# Shaping a minibinder against a Bacteroidales MmcQ/YjbR protein

Let's start with a tryptophan. It sits on a strand of our target, an MmcQ/YjbR family DNA-binding protein from Bacteroidales, with a lysine next door and other aromatic side chains nearby.

Here is the target: MNIEDVRTFTLSLHEAVTEELFAGHWISFRIGGKWFLLMQLDAPEPRVAVKMLPEMAAELRERYDGVRPAYHMNKRHWSDLYLNLLDEDFVRQCIRESFWLVASKLPKGVRERLAGSEK

And here is our starting design, a helical minibinder of 84 residues: QTKREFLDALIKVIFNGFDDVETAEEYEKAIEKLEKALAAADEKAKEGGDGDGMSDAEFKKILGAYKVTLQKFKAALAKKKAAQ

A model of the two together, with the target as the first chain:
């Protein structure tokens, strides 16, 4: 799974997912104005940062060499996924769970609007 | 400190400073940190000439893009204050 595959999958999660380029070398993805996936476009080792519950992050980092504390984000809540070290389906599931974790914490009115368009 | 290390510092300030911010006060603190990081990067750009594979022109262009990002955050802060 490469960074373009990640971008395509991430944009498919919900029509309200937005992306933003930072200076042509980072791309971020938001739901309800909150980040759930960050991607460095020029990283020598392809990787993406996702949110995880701290307990889950600790477990996955112990089990998988390709799951590491995030370099550019809060290490308690964000982990880096090294795309060349992980199965594609595992990466997709981590991205989906990051989306759900972030979306579940949005204000009630925002969550209701998103649920109405998820169908 | 290399040009790339300054860029890493900028993106860390943005992602850690603006993730989950809700109040104008939190926004102001994040903006101050970003201004300091950009000022340090600007000083590096004036010095010029390190050999990490990024030209001075490319570094300055990237810093310019982050200054636009800073102005977007300042506009968002102004909107938050107006809504109070």
């Amino acid at each position: 799974m490469n960074i373009e595959d990640v971008r395509t999958f991430t944009l498919s999660l919900h029509e309200a997912v937005t992306e933003e380029l930072f200076a042509g070398h980072w791309i971020s993805f938001r739901i309800g104005g909150k980040w759930f996936l960050l991607m460095q476009l020029d990283a020598p080792e392809p990787r993406v940062a996702v949110k995880m519950l701290p307990e889950m992050a600790a477990e996955l980092r112990e089990r998988y060499d390709g799951v590491r504390p995030a370099y550019h984000m809060n290490k308690r809540h964000w982990s880096d996924l090294y795309l060349n070290l992980l199965d594609e389906d595992f990466v997709r599931q981590c991205i989906r769970e990051s989306f759900w974790l972030v979306a579940s914490k949005l204000p009630k009115g925002v969550r209701e609007r998103l649920a109405g368009s998820e169908k | 400190q290399t040009k790339r290390e300054f860029l890493d510092a900028l993106i860390k300030v943005i992602f850690n400073g603006f993730d989950d911010v809700e109040t104008a006060e939190e926004y102001e603190k994040a903006i101050e940190k970003l201004e300091k990081a950009l000022a340090a990067a600007d000083e590096k750009a004036k010095e010029g000439g390190d050999g990490d594979g990024m030209s001075d022109a490319e570094f300055k262009k990237i810093l310019g893009a982050y200054k636009v990002t800073l102005q977007k955050f300042k506009a968002a802060l102004a909107k938050k204050k107006a809504a109070q």

That tryptophan is Trp35, and it forms a hydrophobic patch with the target's Phe22, Trp26, Leu38 and Met73. The binder lays helix 1 across this patch, reaches target Lys34 and Lys51 with the following loop, and rests helix 3 near target Ala23.

All structures and outcomes here are computed, not measured. We build each variant on the best so far, the working design, and compare the two. Mutations are always in the binder.

## 1. Asn16→Tyr and Tyr66→Lys

Asn16, on helix 1, hydrogen-bonds to the target backbone at His72 and Asn74. Tyr66, on helix 3, touches target Ala23 and hydrogen-bonds to His25. The predicted outcome, against the working design, is a loss.

Those hydrogen bonds give way to new ones with the target backbone, at Met73 and Ala23. The exchange seems a poor one, though we cannot assign it to either mutation. We keep neither.

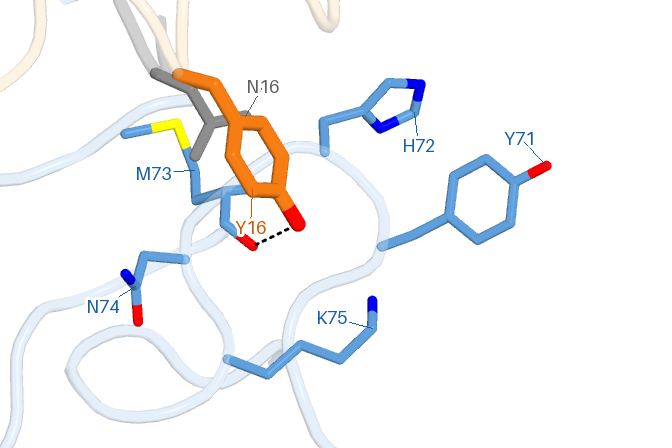
Asn16→Tyr, with the old side chain gray, the new one orange, and target residues Tyr71 through Lys75 blue. Throughout, dashed lines are the polar contacts of just the one model drawn; the text follows the consensus of the predictions, so the two can differ.

## 2. Ala76→Glu

Ala76, on helix 3, has no lasting contact with the target. Per the model, glutamate here probably leaves recognition intact. It finds no steady partner either, and we keep alanine.

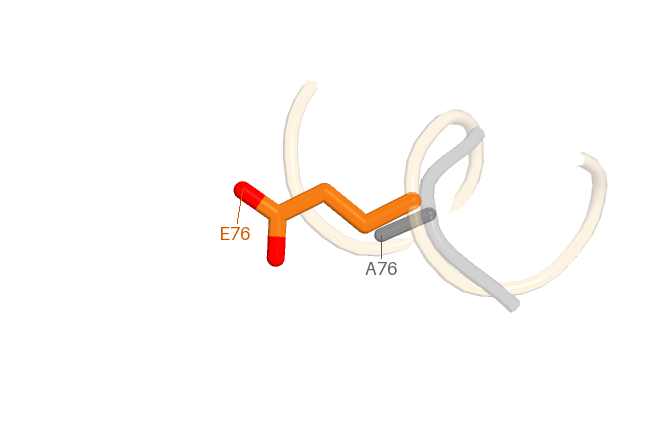
Ala76→Glu, with no target residue near enough to draw.

## 3. Ala65→Tyr

Ala65, on helix 3, rests against target Ala23. Once it becomes tyrosine, the modelled interaction is preserved.

Tyrosine adds contact with target Phe22 and a hydrogen bond to the Leu21 backbone. But binder Thr69 leaves Phe22 and binder Arg4 loses its salt bridge, so the changes may cancel. Alanine stays.

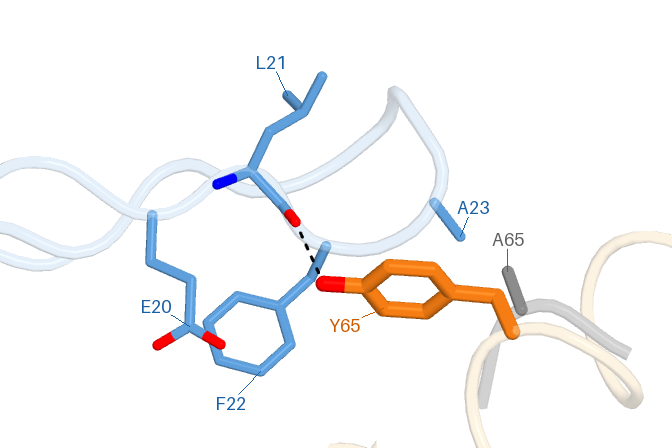
Ala65→Tyr beside target Glu20, Leu21, Phe22 and Ala23.

## 4. Arg4→Gln and Ile62→Val

Arg4, on helix 1, forms a salt bridge with target Asp42, while Ile62, on helix 3, grazes target Ala23 and His25. This variant is predicted to match the working design.

Valine stays just as peripheral, and glutamine drops the bridge, which therefore looks dispensable. Neither is adopted.

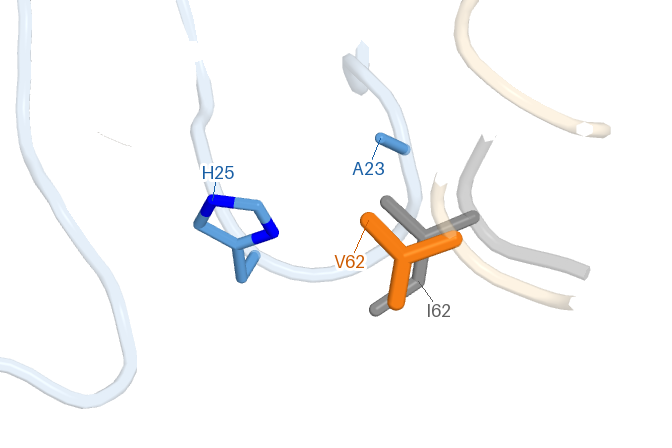
Ile62→Val beside target Ala23 and His25.

## 5. Glu26→Asp

Glu26, on helix 2, does not engage the target. With aspartate, we expect binding about as avid as before. The shorter acid makes no steady contact either, and binder Asp19 loses its hydrogen bond to target Trp78 at no evident cost. We retain glutamate.

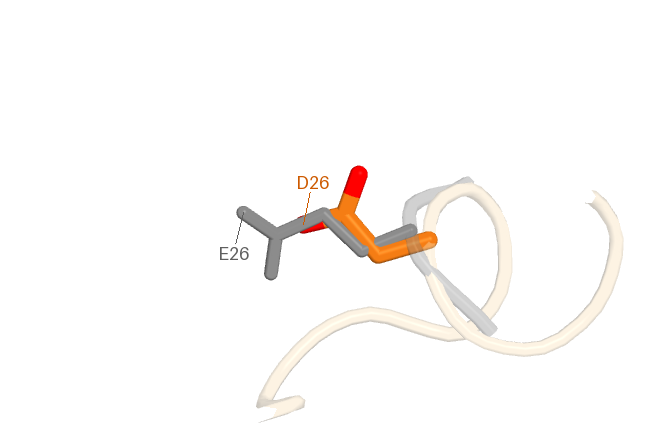
Glu26→Asp, with no target residue within drawing range.

## 6. Ile62→Leu

Back to Ile62 and its glancing contact with target Ala23 and His25. The computed outcome for leucine is a wash. It only brushes Ala23, suggesting that reshaping a hydrocarbon here achieves little. The working design stands.

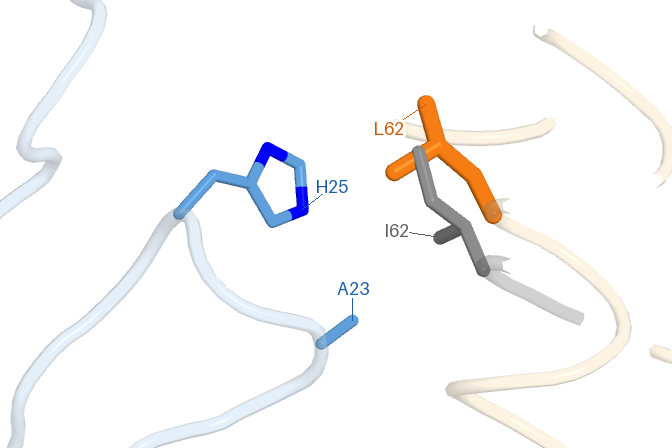
Ile62→Leu near target Ala23 and His25.

## 7. Leu7→Ala and Asp19→Thr

Leu7, on helix 1, leans on target His25. Asp19, in the loop, pairs with target Lys51, hydrogen-bonds to Trp78, and touches Trp35 and Met73. Per the model, these mutations probably impair recognition.

Alanine falls short of His25. Threonine still touches Trp35 and Met73 but makes neither polar bond. Lost packing, lost charge pairing or both could be responsible, and we discard the pair.

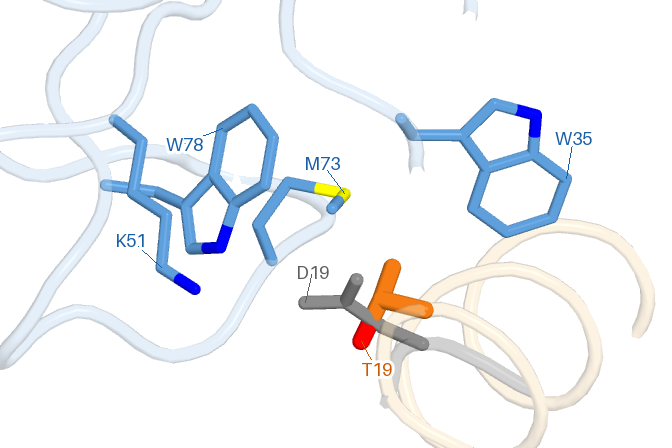
Asp19→Thr among target Trp35, Lys51, Met73 and Trp78.

## 8. Asn16→Thr and Phe18→Met

Recall that Asn16 bonds to the target backbone; Phe18, also on helix 1, lies against target Trp35. With both mutations made, the predicted interaction holds steady.

Methionine keeps the Trp35 contact, and threonine touches target Met73 without the backbone bonds. If those are expendable, Tyr66 becomes the likelier suspect in variant 1. We carry neither forward.

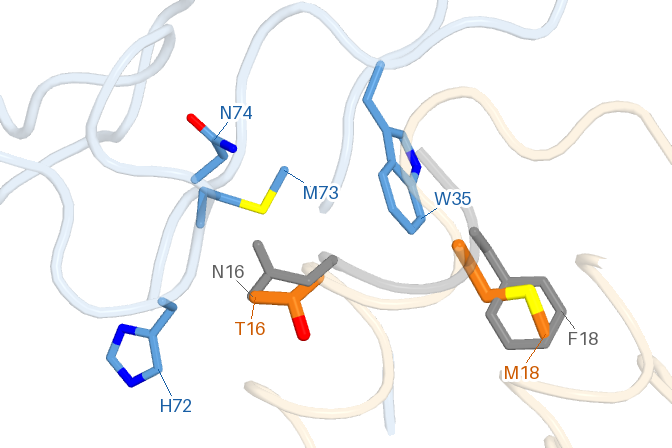
Asn16→Thr and Phe18→Met with target Trp35, His72, Met73 and Asn74.

## 9. Thr23→Ser and Asp42→Glu

The binder's Thr23, in the loop, and Asp42, on helix 2, both lack steady target partners. In the calculation, this variant performs on a par with the working design.

The replacements also go unpartnered, while binder Asp20 swaps target Lys51 for Lys34, plausibly an even trade. We leave both behind.

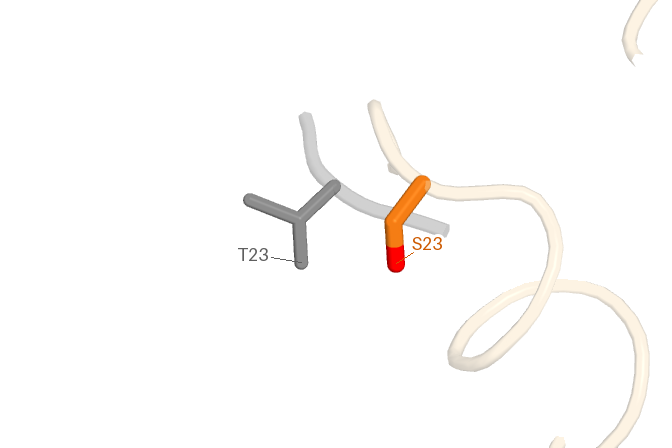
Thr23→Ser, with no target residue close enough to show.

## 10. Ile62→Glu

Now Ile62, skimming target Ala23 and His25, becomes an acid. This binder is expected to bind more avidly than the working design, and we adopt it.

Glutamate only grazes target Gly24 and His25, so the contacts do not explain the gain. Since valine and leucine changed little, perhaps this edge suits a polar side chain.

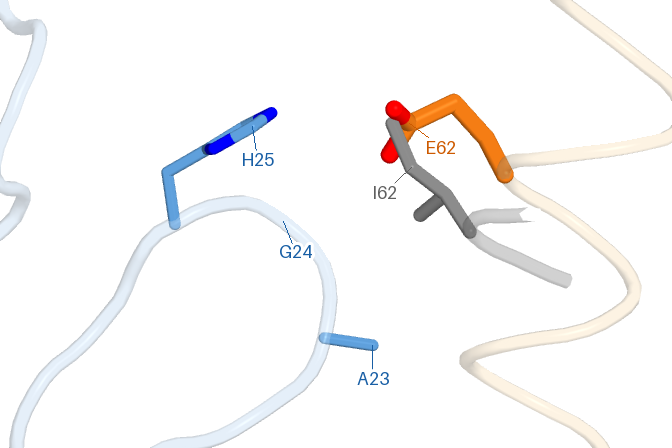
Ile62→Glu beside target Ala23, Gly24 and His25.

## 11. Phe15→Met and Ala76→Glu

Phe15, on helix 1, sits among target Trp26, Trp35, Leu38 and Met73; Ala76 still has no partner. The predicted outcome is a gain, and both mutations join the working design.

Methionine keeps those neighbours and adds target Phe22 and His72, perhaps because a flexible chain follows the surface better than a rigid ring. Glu76 now forms a salt bridge with target Arg30. It was neutral alone, but made no bridge then, so the credit remains unresolved.

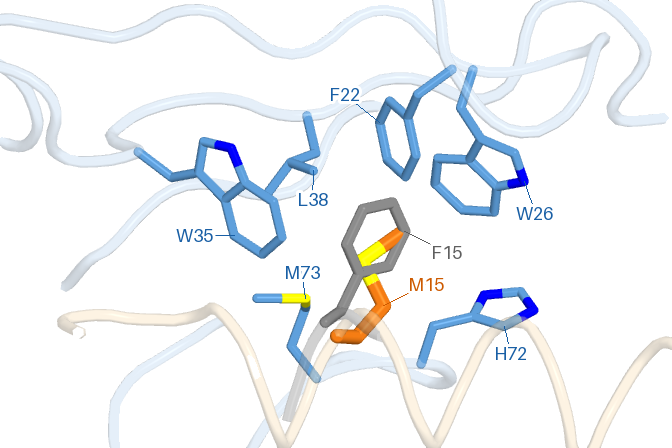
Phe15→Met among target Phe22, Trp26, Trp35, Leu38, His72 and Met73.

## 12. Ile14→Leu and Ala65→Tyr

Ile14, on helix 1, touches target Phe22, and Ala65 touches target Ala23. Per the model, this pair probably enhances recognition, so we keep both.

Leucine spans target Phe22 and Trp35, while tyrosine covers Ala23 and Gly24. Broader packing is a plausible reason. Tyrosine alone was neutral, which hints at leucine, but that was in an earlier background.

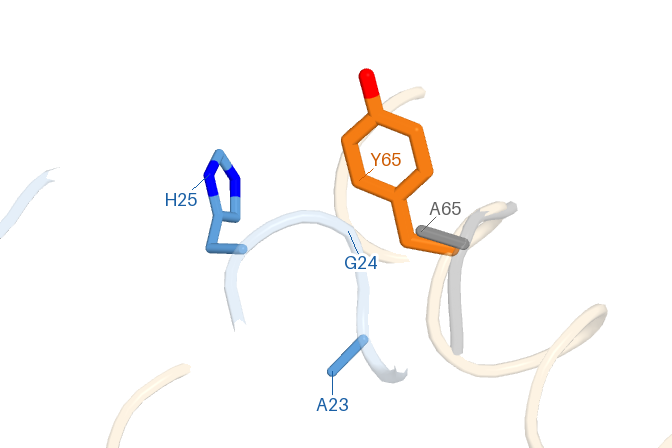
Ala65→Tyr beside target Ala23, Gly24 and His25.

## 13. Asp8→Tyr

Asp8, on helix 1, now scarcely reaches target Tyr71 and His72. Once tyrosine is in place, the computed interaction is much as before.

The ring settles against both, but binder Lys12 loses target Tyr71 and binder Ile11 loses target Phe22. We seem to be merely redistributing contact, and aspartate stays.

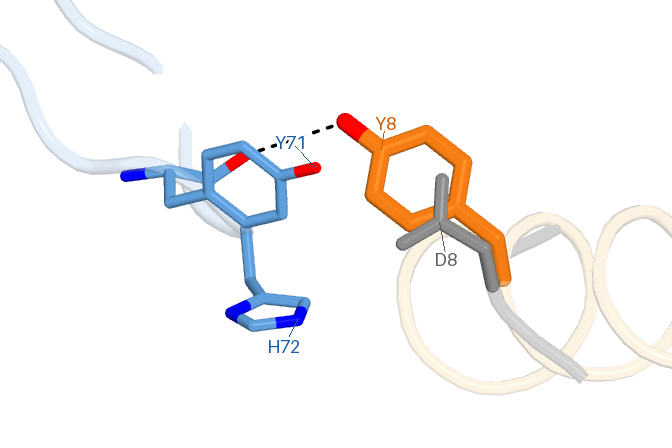
Asp8→Tyr near target Tyr71 and His72.

## 14. Lys12→Asn and Tyr66→Ser

Lys12, on helix 1, lies along target Tyr71 and His72, and Tyr66 rests on target Ala23. This variant is predicted to underperform the working design by a wide margin.

Asparagine hardly reaches His72, serine hardly reaches Ala23, and binder Asp20 loses a backbone hydrogen bond to target Lys34. Shortening probably removes support from both helices, though we cannot separate the effects. We reject the pair.

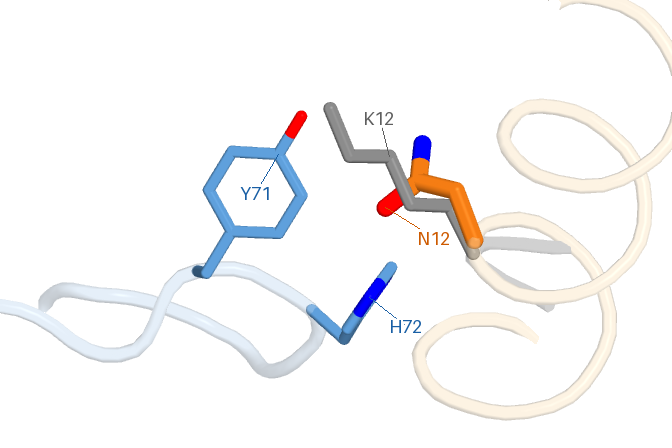
Lys12→Asn near target Tyr71 and His72.

## 15. Ile11→Met and Met15→Val

On helix 1, Ile11 and Met15 both touch target Phe22, Trp26 and His72, and Met15 also reaches Leu38 and Met73. By prediction, this variant should bind as avidly as the working design.

Met11 keeps isoleucine's partners, and Val15 trades target Trp26 for Trp35. The patch apparently accepts different hydrophobic shapes, at least in this combination. We adopt neither.

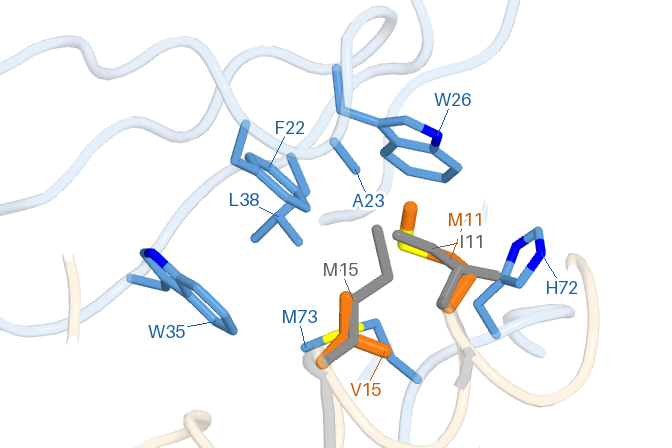
Ile11→Met and Met15→Val with target residues including Phe22, Trp26, Trp35 and His72.

## 16. Met15→Gln and Phe18→Tyr

Met15 occupies the hydrophobic patch, and Phe18 adjoins target Trp35. The modelled outcome is a large loss, and we keep neither mutation.

Glutamine retains most neighbours, losing target His72, and tyrosine still meets Trp35. Burying a polar amide is a likely cost, since the residues tolerated at position 15 are all hydrophobic. But tyrosine's hydroxyl may contribute, as may binder Glu76 approaching the like-charged target Glu20.

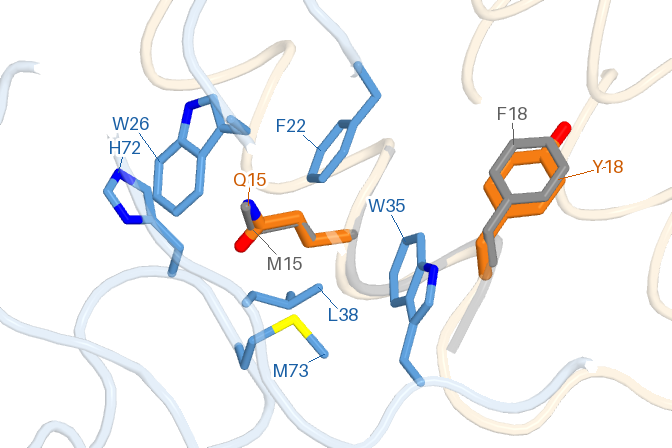
Met15→Gln and Phe18→Tyr with target Phe22, Trp26, Trp35, Leu38, His72 and Met73.

## What this target wants

Our best design is variant 12, carrying Ile14→Leu, Phe15→Met, Ile62→Glu, Ala65→Tyr and Ala76→Glu. It is predicted to bind far better than the start, with a confidently modelled interface.

Here is its sequence: QTKREFLDALIKVLMNGFDDVETAEEYEKAIEKLEKALAAADEKAKEGGDGDGMSDAEFKKELGYYKVTLQKFKAELAKKKAAQ

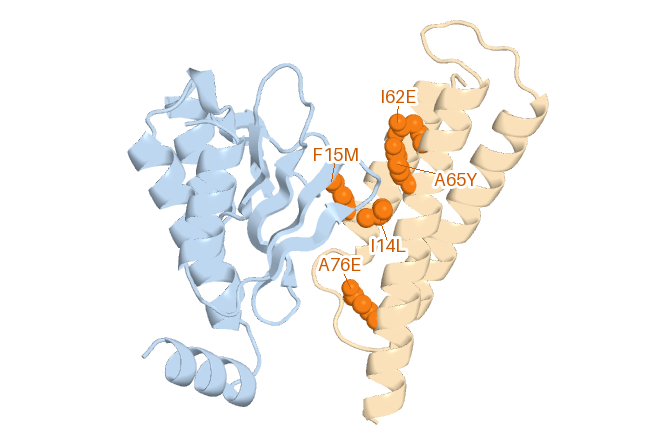
The whole final complex, with the target pale blue, the binder pale orange, and side chains that differ from the start as orange spheres.

So what do we take home? The predictions favor hydrophobic side chains at binder positions 11, 14, 15 and 18, covering the patch around target Phe22, Trp26 and Trp35. On either side, they favor keeping the reach of binder Lys12 and Tyr66.

Around that core, the favored design uses acids: Asp19 meets target Lys51 and Trp78, Asp20 and Glu22 meet target Lys34, Glu62 hydrogen-bonds to target His25, and Glu76 pairs with target Arg30.

The predictions argue against a polar residue at binder position 15, shortening 12 and 66, or giving up Leu7 along with Asp19, though each warning comes from paired mutations. And an added contact may buy nothing when a neighbour loses its own.